Mutating a nanobody against a Bacillota cysteine hydrolase family protein

The target is a cysteine hydrolase family protein from Bacillota, possibly a single domain of it.

Target sequence: MSKLLVVVDYQNDFVSGSLGFDGAEELEDPIKNRVLEYLSAGDDVVYTLDTHKDNYLQSNEGHNLPIEHCIIGTKGHELYGSIKDLLKEKKIIYKIYVWI

Starting nanobody, numbered sequentially along the chain: QVQLQESGGGLVQSGGSLRLSCAASRNNFPINSWGWYRQAPGNQRELVASINRAGLTIYVDSVKGRFTISRDIAENTVYLQMNSLNPEDTAVYYCKGRYANTGGELLYWGKGTQVTVSS

Co-folded model of the target and the binder:
Amino acid sequence: MSKLLVVVDYQNDFVSGSLGFDGAEELEDPIKNRVLEYLSAGDDVVYTLDTHKDNYLQSNEGHNLPIEHCIIGTKGHELYGSIKDLLKEKKIIYKIYVWI
Amino acid sequence: QVQLQESGGGLVQSGGSLRLSCAASRNNFPINSWGWYRQAPGNQRELVASINRAGLTIYVDSVKGRFTISRDIAENTVYLQMNSLNPEDTAVYYCKGRYANTGGELLYWGKGTQVTVSS
């Protein structure tokens, strides 16, 4: 019965940073509205973060996509805009995955 | 000196298809994302579709399911496959390239190509 919303990798490097692309910032309000909708219905929300270490360019993925992004500890890794504050305020659970 | 060059525009009947291409003048020039924009007379230029180097895409609602953006990294070229065209799609279509890093952002625009859809 319960639905699950997954907010996938809405991070600065995918919106305005090194892998940013036009229109990505326009997703901020729809994502926020969908999160609030799910929470008000008693449904579940989680989010994911793309996460790399400072040796990204030497990794297998870094050879295939040689653009540093979402390096842990950097602004590029953080959630974009008001989504960062919303997910923290609502204590939304995030899932960490390791790039190999 | 990088230049973007569009091709593939023209006149097509409603329901038809066109494939736009946009090539950068240098294959190894760093472009992290591409966009297609369009502008009808008297209107502001509006985003149609965009793609980043990782292959993530965005489409405006009016073209979802009909248009497909893609890129060829080796040829430093972006494409827009336009299917099921209707007269509302008539516009000048512009290619945009973007390079960005922590030090700043560089934007490149093509000169545009006319797409005309007859009823």

Every structure and outcome here is computed, and none comes from a binding measurement.

Variant 1. R53I/I58F changes two residues in the binder's CDR2. R53 rests against target L65 and I67, and I58 against target F21, G23, A24 and L27. With both mutations in place, the binder is predicted to bind about as well as the starting design, which remains the baseline. I53 keeps only I67, while F58 meets F21, G23 and E26. Either both mutations matter little or their effects cancel.

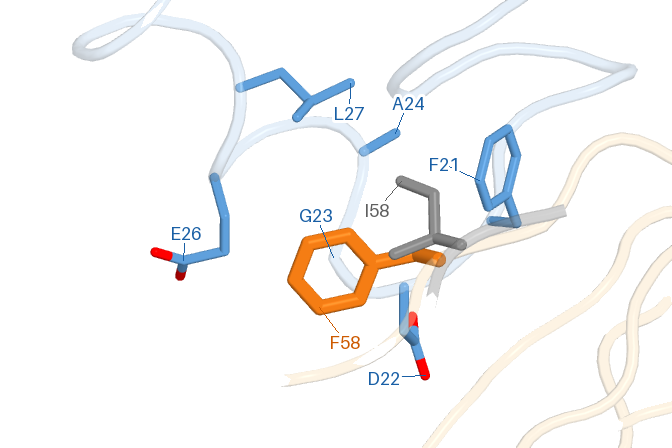
I58F beside target F21, G23, A24, E26 and L27, with the old side chain gray, the new one orange and target residues blue. In every panel, a dashed line is a polar contact in that particular model; the text follows the consensus of the predictions, so the two can differ.

Variant 2. L56M/I58F pairs the same phenylalanine with a mutation at CDR2 residue L56, which lies against target F14 and F21. Swap in this pair and the model gives a stronger binder, which becomes the baseline. M56 retains both aromatic partners and F58 again meets F21, G23 and E26, although binder Y37 no longer packs against target D22. Flexible methionine may fit the two rings better than leucine, but neither mutation is tested alone, so the gain belongs to the pair.

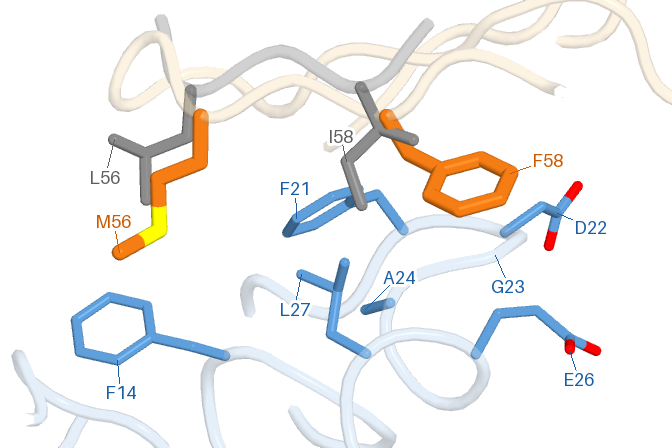
L56M and I58F with target F14, F21, G23, E26 and L27.

Variant 3. A100I enlarges a CDR3 residue that only grazes target G17 and S18. After this mutation, predicted affinity is higher, and A100I joins L56M/I58F in the baseline. I100 settles against S18. Elsewhere, binder N52 gains packing with target L19, and binder N32 loses contact with target I67. The longer side chain probably covers loop surface that alanine can hardly reach.

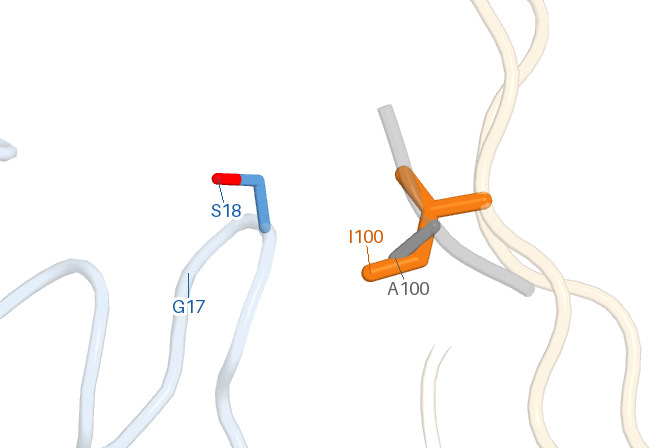
A100I next to target G17 and S18.

Variant 4. R53A/M56I alters the CDR2 residues that contact target L65 and I67 (R53) and target F14 and F21 (M56). This variant's affinity is estimated to be far below that of the baseline. A53 only brushes target L19, L65 and I67. I56 keeps both aromatic partners, but binder S50 loses its packing against F21. Shortening one side chain and branching the other may both cost something, and this comparison cannot separate them.

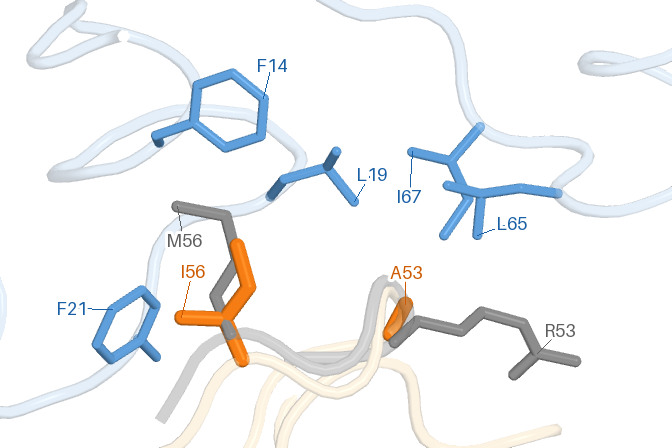
R53A and M56I among target F14, L19, F21, L65 and I67.

Variant 5. S33H replaces a CDR1 serine that hydrogen-bonds to the backbone of target G20 and lies against F21. With histidine in place, the binder is expected to bind much more weakly. No reliable bound arrangement emerges, so no new contacts can be assigned. Serine's hydroxyl sits close to the target's main chain, where an imidazole ring probably has too little room.

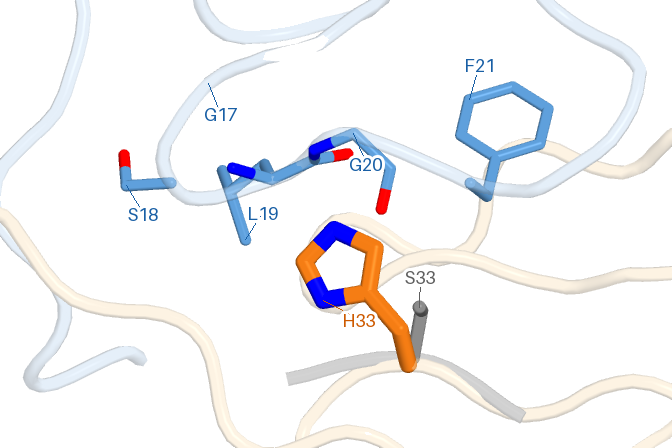
S33H, overlaid on the baseline pose, near target L19, G20 and F21.

Variant 6. N52D/R53L changes neighbors in CDR2. N52 hydrogen-bonds to the backbone of target L19 and packs against L19 and F21, while R53 contacts target L65 and I67. Swap in both and the predicted result is a far weaker binder. The model cannot place it on the target with confidence. Aspartate lacks asparagine's hydrogen-bond donor and brings a charge near hydrophobic side chains, a plausible penalty, though R53L may also contribute.

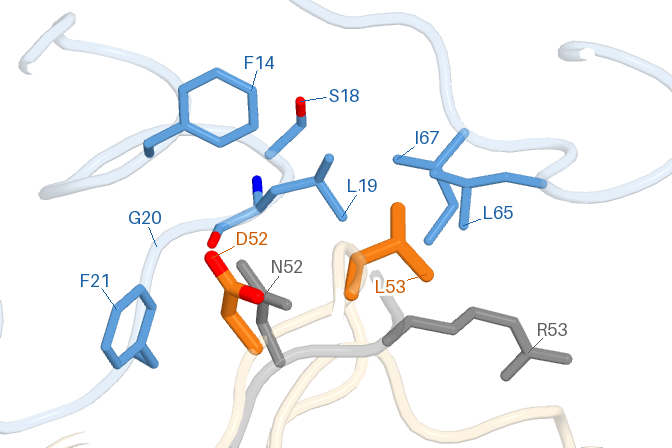
N52D and R53L, overlaid on the baseline pose, with target L19, F21, L65 and I67.

Variant 7. F58L/I100T mutates both CDR2 and CDR3. In the baseline, F58 covers target F21, G23, E26 and L27, and I100 rests on target S18. After these mutations, computed affinity is much lower. L58 loses E26, T100 shifts to target G17, and binder R98 gives up its hydrogen bond to the G17 backbone. Binder Y37, K96 and R98 all gain contacts with target D22, including a salt bridge from R98. These apparently fail to make up for reduced nonpolar coverage, though neither mutation can be singled out.

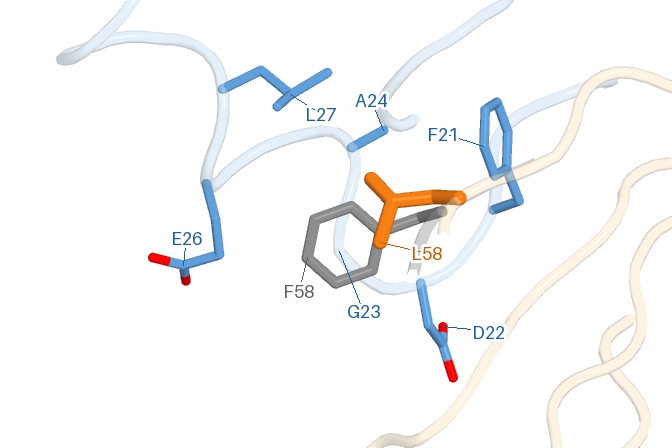
F58L beside target F21, G23, E26 and L27.

Variant 8. A54I/F58G enlarges CDR2 residue A54, which lightly touches target L19 and L65, and removes the ring that covers target F21, G23, E26 and L27. The variant's estimated affinity falls far short of the baseline's. I54 now packs against L65, but G58 keeps only a faint contact with F21. The uncovered patch is a likely cause, and the added bulk at position 54 may be another.

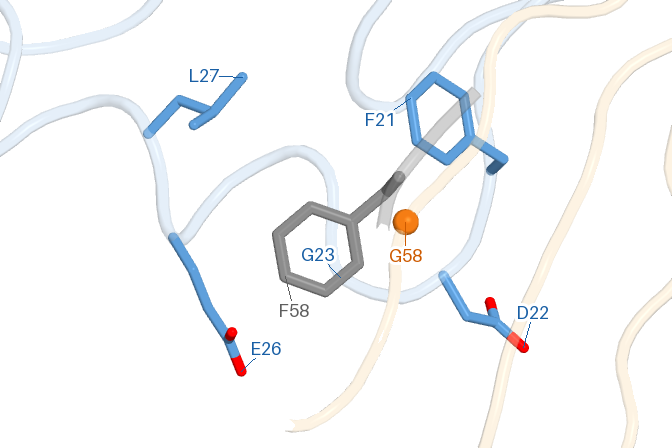
F58G with target F21, G23, E26 and L27.

Variant 9. I100L exchanges the CDR3 isoleucine lying on target S18 for its isomer. With leucine in place, the binder is predicted to bind about equally well, and the baseline keeps I100. L100 makes the same contact with S18. This site seems to reward a nonpolar side chain of about this size, with little regard to where it branches.

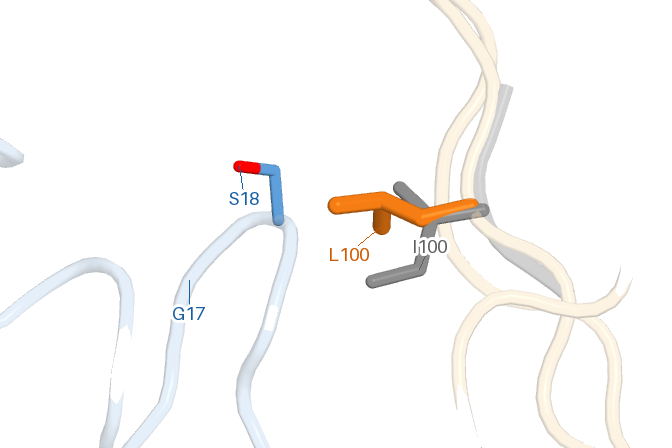
I100L next to target G17 and S18.

Variant 10. A54V adds two methyl groups to the CDR2 alanine at the edge of target L19 and L65. Swap in valine and the binder is modelled as weaker than the baseline. V54 only skims target F14, L19 and L65, while binder N52 loses packing with L19 and binder R53 with target I67. The extra bulk may nudge its neighbors away without forming a firm contact of its own.

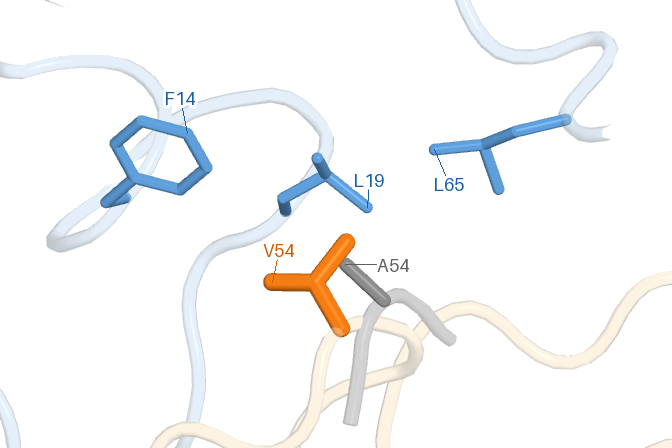
A54V near target F14, L19 and L65.

Variant 11. W34T/M56I combines a mutation at CDR1 residue W34, which has no persistent target contact, with one at M56, which lies on target F14 and F21. After these mutations, predicted affinity is far lower. T34 also stays clear of the target, and I56 keeps both rings. Binder S50, N52 and R53 lose packing with target F21, L19 and L65, respectively, despite new packing of binder A54 on L19 and of binder Y37 and K96 on target D22. CDR2 may be seated differently, and removing tryptophan could also disturb the nanobody's own fold.

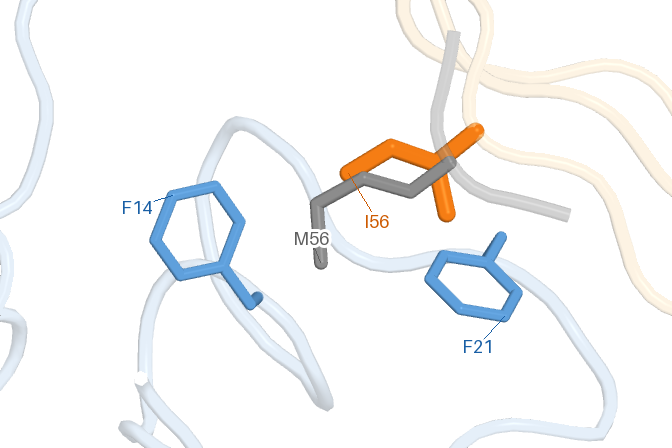
M56I against target F14 and F21.

Variant 12. M56I alone tests the methionine that contacts target F14 and F21. Its affinity is estimated to be far below the baseline's, so this mutation could by itself account for variants 4 and 11. I56 still touches both rings, but binder S50 loses F21, as in both those variants, and binder N52 loses packing with target L19. Unlike methionine and the original leucine, isoleucine branches at the beta carbon, which may hinder the loop's fit.

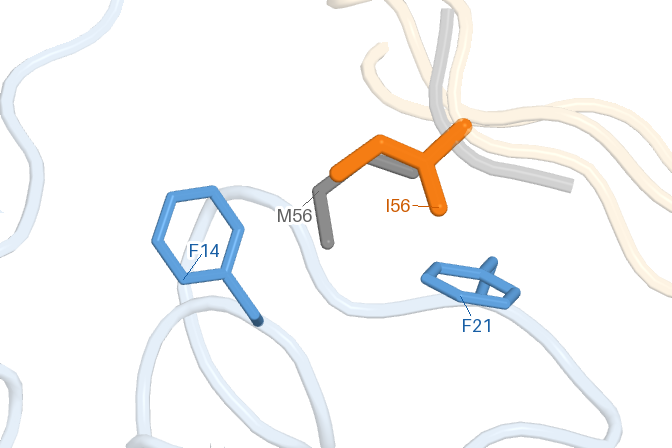
M56I as a single mutation, with target F14 and F21.

Variant 13. N52L replaces the CDR2 amide that hydrogen-bonds to the target L19 backbone and lies against L19 and F21. With leucine in place, the binder is expected to bind far less well. The prediction yields no dependable complex. Leucine is close to asparagine in size but cannot form a side-chain hydrogen bond, suggesting that this position needs polar chemistry despite its hydrophobic neighbors.

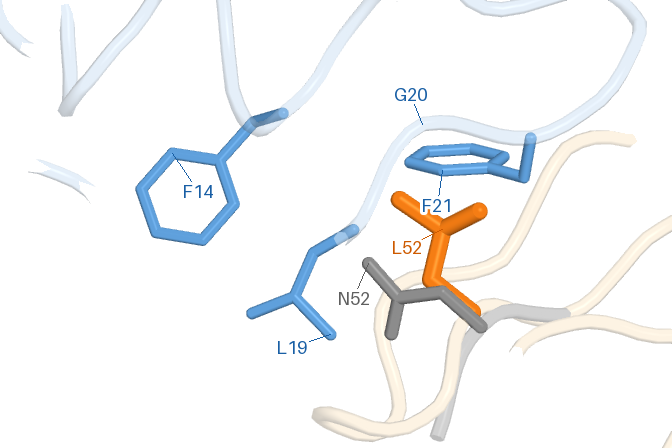
N52L, overlaid on the baseline pose, among target F14, L19, G20 and F21.

Variant 14. S50I mutates a CDR2 serine that sits against target F21 and D22 and hydrogen-bonds to the D22 backbone. Swap in isoleucine and the model gives a much weaker binder. Its position on the target is too uncertain to read contacts from. Isoleucine removes the hydroxyl and probably crowds the loop, placing nonpolar bulk beside a charged residue.

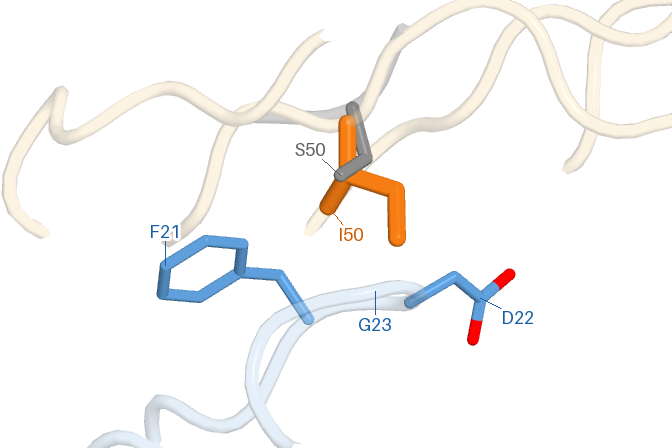
S50I, overlaid on the baseline pose, beside target F21, D22 and G23.

Variant 15. A54I/L107T changes A54, in slight contact with target L19 and L65, and CDR3 residue L107, which makes no lasting target contact. After these mutations, computed affinity is much lower. I54 packs against L19 and L65, T107 stays off the target, and binder K96 and R98 gain contacts with target D22. However, binder N32 loses its hydrogen bond to the target S18 backbone, and binder S50 and N52 lose packing with target F21 and L19. As with valine, bulk at position 54 may displace its neighbors, although L107T could share the responsibility.

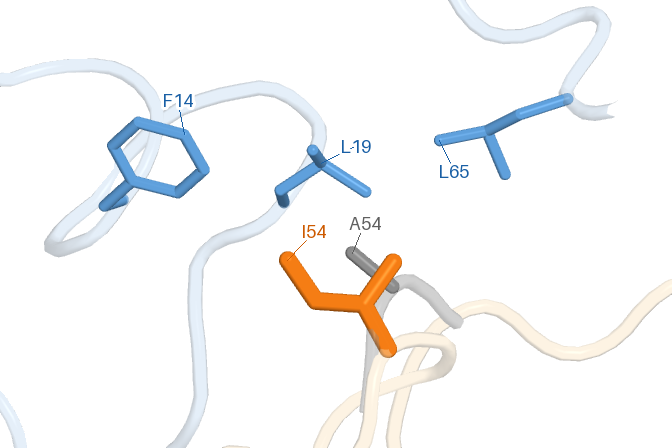
A54I near target F14, L19 and L65.

Variant 16. N32H/S33R replaces two CDR1 residues that hydrogen-bond to the target backbone, N32 at S18 and S33 at G20. S33 also touches target F21. This variant's affinity is estimated to be far lower than the baseline's. No convincing binding mode is found. Arginine probably crowds position 33, as histidine seems to, so the separate effect of N32H remains unknown.

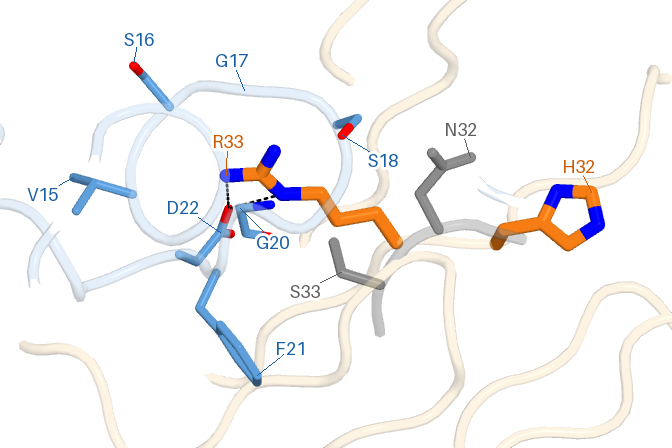
N32H and S33R, overlaid on the baseline pose, along target S18, G20 and F21.

Variant 17. N52S shortens the residue that packs against target L19 and F21 and hydrogen-bonds to the L19 backbone. With serine in place, the binder is predicted to bind much more weakly. S52 keeps F21 but loses both interactions with L19, and binder S50 loses packing with F21. Polarity alone appears insufficient. Taken with the aspartate and leucine variants, this suggests a need for both asparagine's reach and its neutral amide.

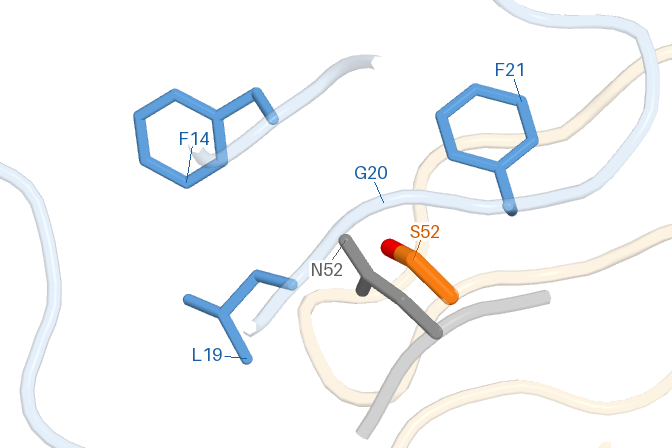
N52S with target F14, L19, G20 and F21.

Variant 18. S33W puts an indole in place of the CDR1 hydroxyl that bonds to the target G20 backbone beside F21. Swap in tryptophan and the predicted result is a far weaker binder. The model settles on no trustworthy placement. Although an aromatic ring might seem a natural partner for F21, the result agrees with those for histidine and arginine in suggesting that this site has no room for a large side chain.

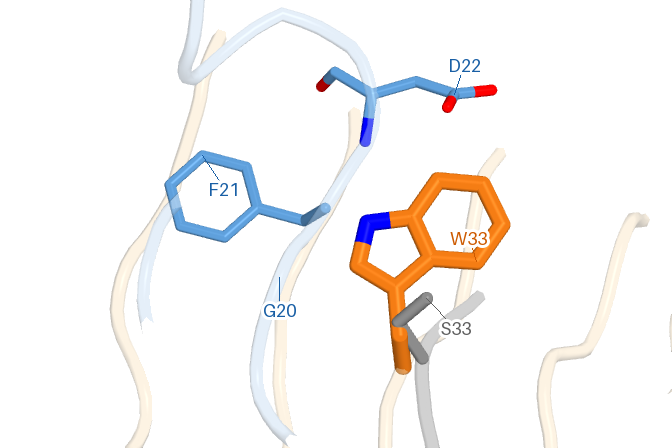
S33W, overlaid on the baseline pose, near target G20, F21 and D22.

The best design overall is variant 3, which carries L56M/I58F/A100I. It is predicted to bind far better than the starting nanobody, with moderate confidence in the modelled interface.

Final sequence: QVQLQESGGGLVQSGGSLRLSCAASRNNFPINSWGWYRQAPGNQRELVASINRAGMTFYVDSVKGRFTISRDIAENTVYLQMNSLNPEDTAVYYCKGRYINTGGELLYWGKGTQVTVSS

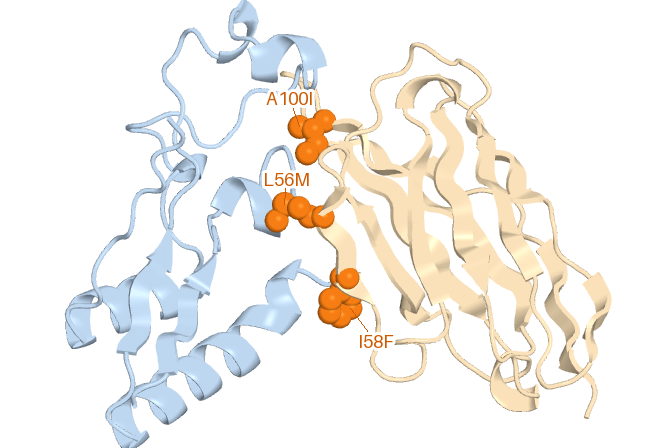
The whole final complex, with the target pale blue, the binder pale orange and side chains that differ from the start shown as orange spheres.

The predictions favor a binder that follows the target's backbone from S16 to D22 with precisely sized hydrogen-bonding groups. Binder S33 bonds to G20, S50 to D22 and N52 to L19, and every tested replacement of these residues is predicted to be much worse. Binder N32 and R98 extend this network to target S16, G17, S18 and G20. Target D22 also takes a hydrogen bond from binder Y37, a salt bridge from K96 and packing from L47, although Y37, L47, K96 and R98 are never mutated.

Around this polar center, the predictions favor nonpolar coverage. The preferred combination places binder M56 against target F14 and F21, and binder F58 over target F21, G23, E26 and L27. Isoleucine or leucine at binder position 100 covers target S18. Binder R53 lies on target L65 and I67, but the variants do not establish that arginine is required.

The predictions argue against large side chains at binder positions 33 and 50, replacing the amide at 52, enlarging A54, and isoleucine at 56. Shrinking F58 also looks unfavorable, though it is tested only alongside other mutations. Extra contacts with target D22 appear to be a poor trade for a close fit along the rest of the loop.